Editing a minibinder against a DUF6879 domain-containing protein

Our target was a DUF6879 domain-containing protein, with this sequence: MRSAQRSAHHLEMRDAYDLDADYREWSEGNLFDPSERWPWWIELVSSTVARGVAVQRARIVSEPLSSYTRYEYELTGGHNVKAGEDVRWLPRRQSSDLALPGNDFWLFDGVTVLFNHFAGDGTMTGEELVTDQSVVGLCSSAFSAVWERAIPHQEYRPA

The minibinder started out as: MSERDRLMRAAVEEGLAALEELREKRPDVNPTVYFVLAQLLIQSLKHYDAPPGSPPARQRARRVKALRQFAAQHGDEEFRRRIERALGRQ

A model of the two together, with the target as the first chain:
């Protein structure tokens, strides 16, 4: 892994996150350009990718998509993909045989995990940095297995 | 946009600009480290007003500690000043 490529791999497994003002605006039909709304993520990711870090995002979703996941799907091209992320989607039905960790995470360089913790209502409550090899191994194997099955954003056509 | 959201966005922009300027001065530092630090900064600023003693406030304190340790280890005086300004805008 570390022979040539730095990486930031993100696994998302919830059907909803924070139902904040941006989501509510979209859900009311008031569409916006994500690159204008959240320019700092685009700047951060593009400069990170330019420095040789592969940024990959896998989203496990229930189908039919929740309203929140539809929101994410419709904004992904103009935001995450524009920023330089490689984004893939996996219908949850196709993950029944996978060993997945209990929480969303980032895996950095294959050696450091940052778990994201959420309340039941989707509000982020914290994160947890872990370097324990057994936990890192679980996350690494899970991300790889999801990634191999997952559908590239440009090919994903949810009902 | 609320005044809270406006102030938080301004602080995020200041902190990320400081990180980008430091990245330009220190290309020897692992670029993945900058990505992690940027995420910690954004989360610290999003939770600047968490109630004292709450789980979000404790998590913010850990993030701020990590940001300050990085600044002591790798930053120059300008970077440290800008990061403290961003963290203290709230």
């Amino acid at each position: 892994m570390r022979s040539a490529q730095r990486s930031a791999h993100h696994l998302e497994m919830r059907d909803a996150y924070d139902l904040d003002a941006d989501y509510r605006e979209w859900s009311e039909g008031n569409l916006f350009d994500p690159s204008e709304r959240w320019p700092w993520w685009i700047e951060l990711v593009s400069s990170t990718v330019a420095r040789g870090v592969a940024v990959q995002r896998a989203r496990i979703v229930s189908e039919p998509l929740s309203s929140y996941t539809r929101y994410e799907y419709e904004l992904t091209g103009g935001h995450n993909v524009k920023a330089g992320e490689d984004v893939r989607w996996l219908p949850r039905r196709q993950s029944s045989d996978l060993a997945l960790p209990g929480n969303d995470f980032w895996l950095f360089d294959g050696v450091t995990v940052l778990f994201n913790h959420f309340a039941g209502d989707g509000t982020m409550t914290g994160e947890e940095l872990v370097t324990d090899q057994s936990v890192v191994g679980l996350c690494s194997s899970a991300f790889s297995a999801v990634w191999e099955r997952a559908i590239p954003h440009q090919e994903y056509r949810p009902a | 946009m609320s005044e809270r959201d406006r102030l938080m966005r301004a602080a995020v922009e200041e902190g990320l600009a400081a990180l980008e300027e430091l990245r330009e001065k220190r290309p020897d530092v692992n670029p993945t480290v900058y990505f992690v630090l940027a995420q910690l900064l954004i989360q610290s600023l999003k939770h600047y007003d968490a109630p004292p003693g709450s789980p979000p406030a404790r998590q913010r304190a850990r993030r701020v500690k990590a940001l300050r340790q990085f600044a002591a280890q790798h930053g120059d005086e300008e970077f440290r000043r800008r990061i403290e300004r961003a963290l203290g805008r709230q």

Every structure here, and every gain, loss or lack of change in binding, was estimated by computation rather than measured.

We began with F35I+Q39F+I42M, and predicted binding was much weaker. In the starting binder's second helix, Phe35 nestled among hydrophobic target residues including Trp41, Leu44 and Phe108, Gln39 hydrogen-bonded to the target's Trp106, and Ile42 leaned on its Trp40. The mutant could not be placed reliably. Losing the ring at position 35 or adding one at 39 may have spoiled the fit, but no edit was isolated.

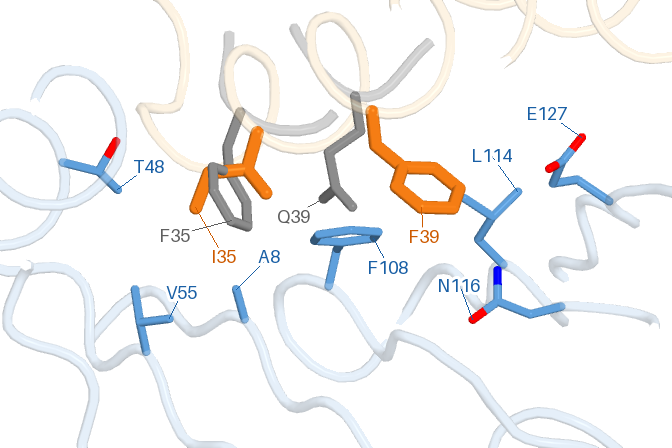
F35I and Q39F near target Ala8, Thr48, Phe108 and Leu114, with old side chains in gray, new ones in orange and target residues in blue. In every panel, a dashed line is a polar contact in that particular model; the description keeps to bonds found in a majority of the models.

V12M+T32Y sharply reduced predicted binding. The binder's Met12 touched target Trp40, as valine had. Tyr32 lay against the target's Phe108 and Asp109 but lacked threonine's hydrogen bond to that aspartate. The binder shifted, possibly to accommodate the larger side chains, and new contacts elsewhere did not compensate.

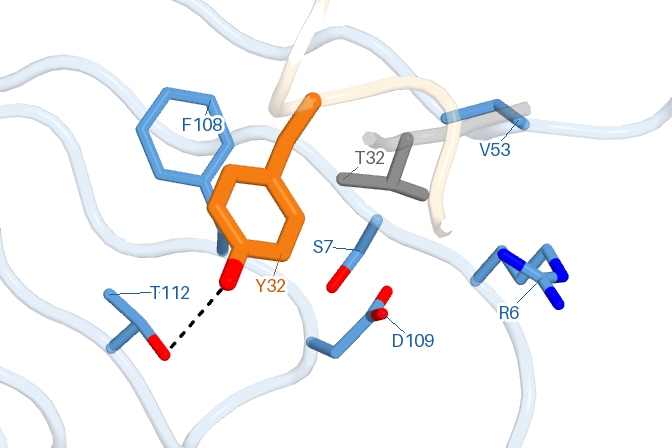
T32Y beside target Arg6, Phe108 and Asp109.

With F35L+I42Q, predicted binding was essentially unchanged, so the starting design stayed. The binder's Leu35 still reached target Leu44, Thr48 and Phe108, though no longer Trp41 or Trp106, and Gln42 still rested on target Trp40. Leucine apparently filled enough of the hydrophobic pocket, although contacts also changed elsewhere.

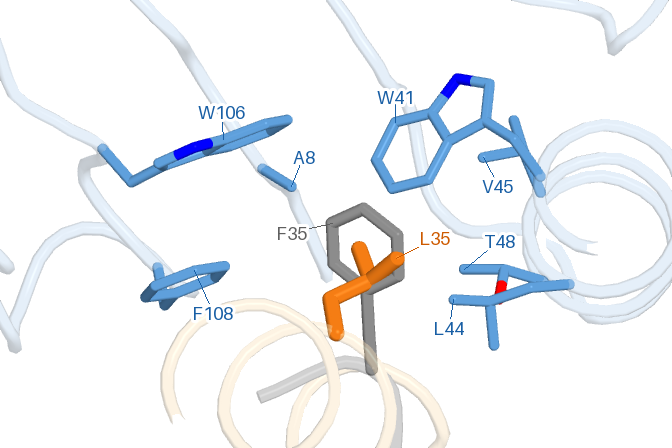
F35L among target Trp41, Leu44, Thr48, Trp106 and Phe108.

Q39M alone made no real difference to predicted binding and was not kept. Like glutamine, methionine lay against the target's Trp41 and Trp106, but without the hydrogen bond to Trp106. A flexible, nonpolar side chain against those rings may have been a fair exchange for the bond.

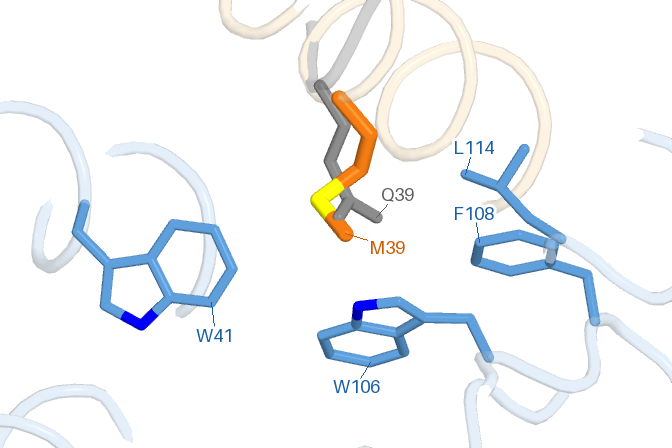
Q39M next to target Trp41 and Trp106.

Next came A38I, and predicted binding fell steeply. The binder's Ala38 had sat against target Leu44, and with isoleucine no dependable arrangement of the complex emerged. There was probably room for a methyl group here, but too little for a bulky, branched side chain.

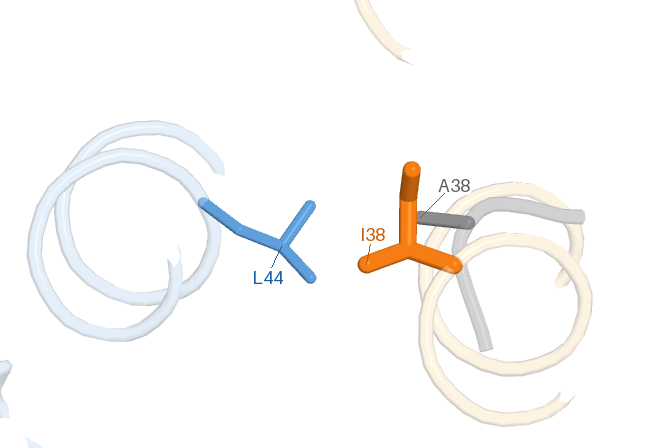
A38I facing target Leu44.

The mutant P31D+F35Y had far weaker predicted binding. The binder's Pro31 had touched target Arg51 and Val53, close to the pocket holding Phe35. The new binding position was uncertain, but either edit could have pushed a polar group against nonpolar surface, where shedding water is costly.

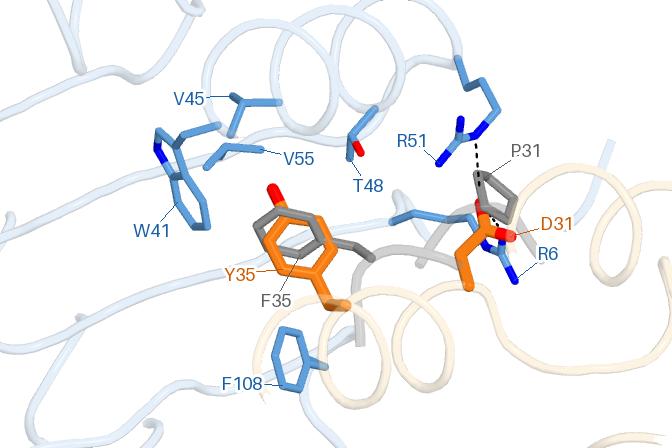
P31D and F35Y with target Trp41, Thr48, Arg51 and Phe108.

Y48R reduced predicted binding. Neither tyrosine nor arginine at this binder loop position made lasting contact with the target. The hydrogen bond from binder Gln39 to target Trp106 disappeared, but Q39M had lost that harmlessly, so the contacts did not explain this result.

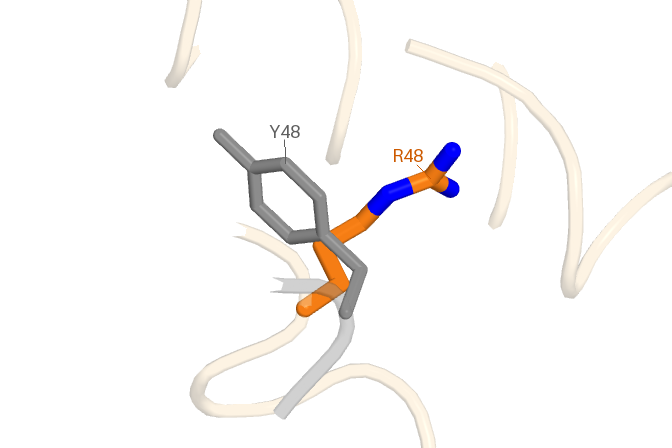
Y48R, with no target residue near enough to be drawn.

For F35H+Q59T, predicted binding was greatly reduced. Gln59, in the binder's third helix, had touched target Gly126, and the mutant's own contacts could not be assigned with confidence. Histidine is smaller and more polar than phenylalanine and plausibly suited the pocket around position 35 poorly, though Q59T may have contributed.

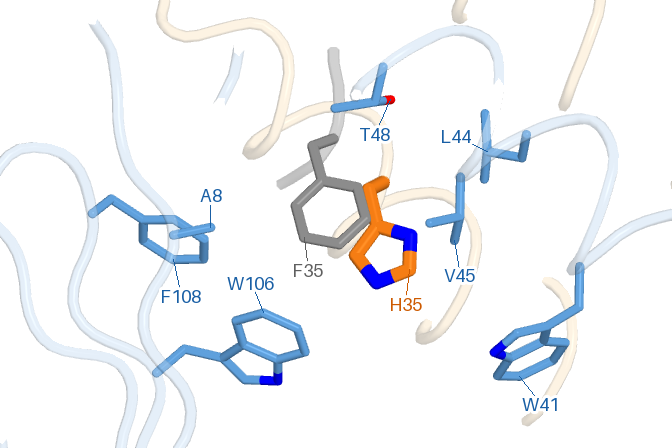
F35H surrounded by target Trp41, Leu44, Trp106 and Phe108.

R9N+L40A left predicted binding much weaker. Arg9, in the binder's first helix, had hydrogen-bonded to the backbone of target Arg37, while binder Leu40 only grazed target Glu127. The mutant found no convincing position on the target. Asparagine may have been too short to reach that backbone, or removing the leucine may have loosened the binder's own packing.

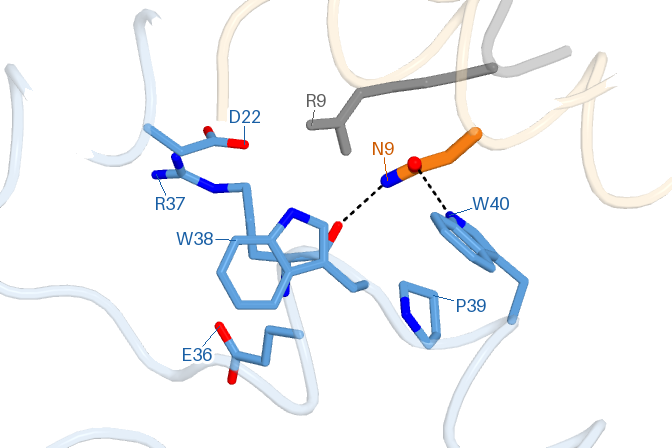
R9N near target Glu36, Arg37 and Trp40.

With T32I+V36D+I42V, predicted binding dropped a long way. The original binder residues had met target Asp109, Phe108 and Trp40, respectively, and the mutant's placement was unreliable. Isoleucine lacks threonine's hydrogen-bonding hydroxyl, aspartate would bring a charge up to an aromatic ring, and valine has less reach than isoleucine. Any of these could have mattered.

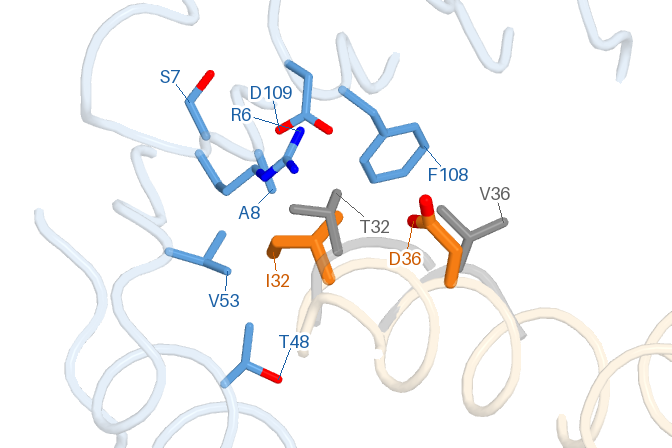
T32I and V36D, laid onto the earlier design's pose, near target Arg6, Phe108 and Asp109.

V12S+Q39M+R62Q improved predicted binding, replacing the start as the best design so far. The binder's Ser12 gave up valine's contact with target Trp40, and Met39 lay against target Trp41 and Trp106. Where Arg62 had made no lasting contact, Gln62 met the target's Thr125 and Gly126. Also in the third helix, Gln59 reached target Met124 and Phe70 reached target Leu129. Since Q39M alone was neutral, closer seating of this helix seemed a likely cause, though no single edit could be credited.

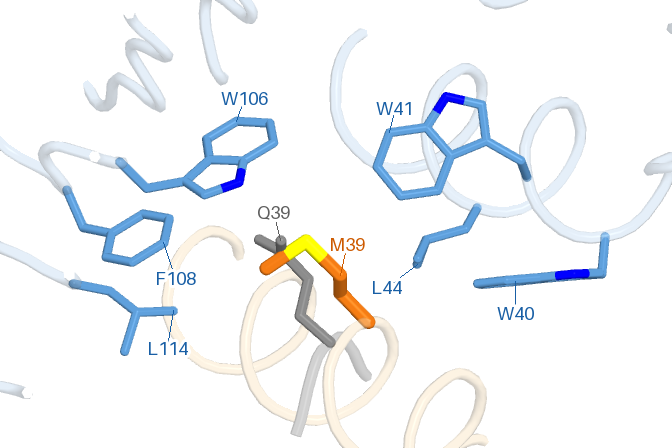
Q39M with target Trp41, Trp106, Phe108 and Leu114.

Added to that design, V36A+Q59A made predicted binding stronger, and both edits were carried forward. The binder's Ala36 kept valine's contact with target Phe108, and Ala59 sat against target Thr125, whereas glutamine had touched Met124. Binder Leu40 also met target Leu114, and Ser12 settled against target Trp40. The smaller side chains may together have let the helices fit more snugly.

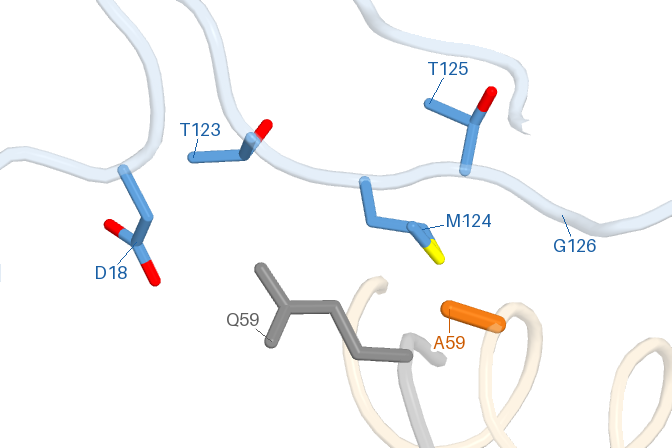
Q59A alongside target Met124, Thr125 and Gly126.

A59G weakened predicted binding relative to the best design so far. Alanine's methyl group had rested on target Thr125, while glycine merely brushed the stretch from Met124 to Gly126. That lost packing, perhaps with glycine's tendency to destabilize helices, could account for the decline. The binder kept Ala59.

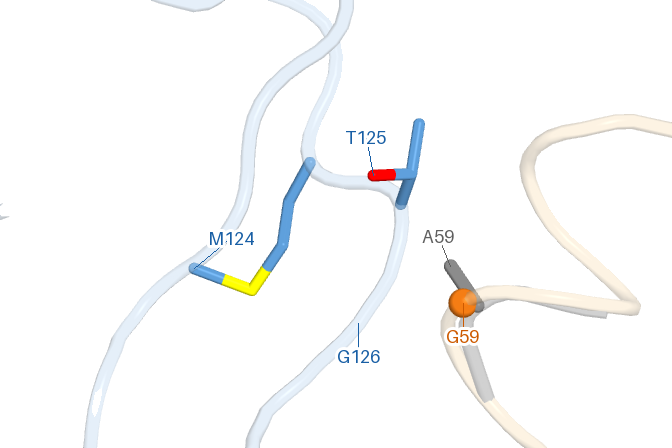
A59G opposite target Met124, Thr125 and Gly126.

Under I42M+F70A, predicted binding became far weaker, and neither edit was retained. The binder's Met42 still touched target Trp40, although its Ser12 and Lys46 no longer did. Binder Phe70 had covered the target's Phe108, Thr112 and Leu129, and alanine held on to none of them. Uncovering that largely hydrophobic patch seemed the likelier cause, but I42M was never tested alone.

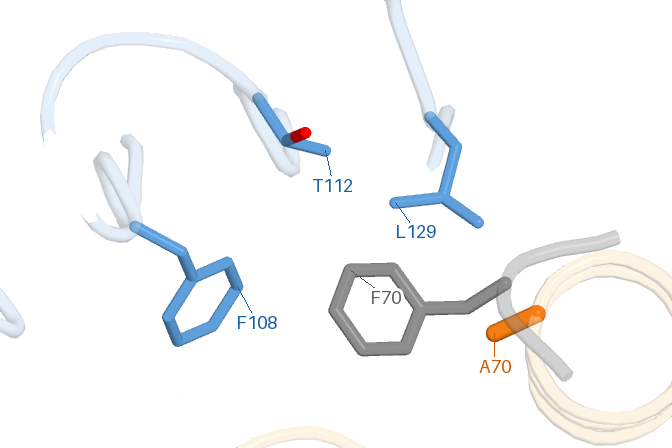
F70A over target Phe108, Thr112 and Leu129.

K46A gave stronger predicted binding and was kept. Lys46, in the binder's second helix, had leaned on target Trp40, whereas alanine made no stable target contact. In the first helix, however, Met8 now met that tryptophan and Arg4 formed a salt bridge with target Asp20, while binder Asn30 lost a hydrogen bond to target Arg6. Removing the long lysine may have allowed the first helix to engage more fully.

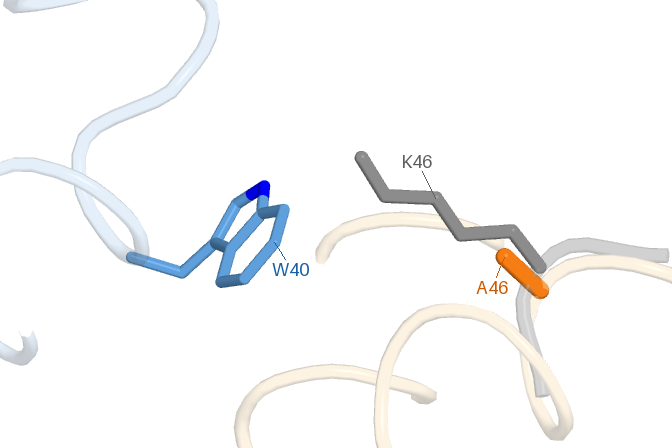
K46A beside target Trp40.

That mutant was the best overall, carrying V12S+V36A+Q39M+K46A+Q59A+R62Q. Its interface was modelled with confidence, and its predicted binding was much stronger than at the start. Its sequence was: MSERDRLMRAASEEGLAALEELREKRPDVNPTVYFALAMLLIQSLAHYDAPPGSPPARARAQRVKALRQFAAQHGDEEFRRRIERALGRQ

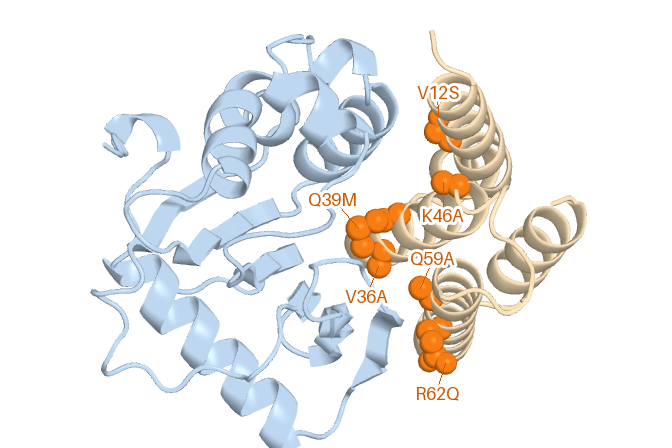
The whole final complex, with the target in pale blue, the binder in pale orange and side chains that differ from the start as orange spheres.

So what did this target want from a binder? The predictions favored a hydrophobic center on the second helix. Phe35 filled the pocket lined by target Trp41, Leu44, Trp106 and Phe108, with leucine tolerated in one combination. Methionine or glutamine at binder position 39 suited the pocket's tryptophans, and Ile42 joined Met8 and Ser12 around target Trp40. From the third helix, the large ring of Phe70 covered the patch around target Leu129.

Where the surfaces came close, the predictions favored small side chains: alanine at binder positions 38 and 59 and, alongside Q59A, at 36. Alanine also did better than lysine at 46. At the rim, the favored design had matched polar partners, with binder Asn30 and Thr32 hydrogen-bonding to target Asp109, Arg9 reaching the target's backbone, Arg4 pairing with target Asp20 and Asp22, and Arg63 with target Glu127.

The predictions argued against isoleucine at binder position 38, glycine at 59 and arginine at 48. Less certainly, because these edits came with others, they disfavored isoleucine or polar rings at 35, aspartate at 31 or 36, and giving up Arg9, Thr32 or Phe70.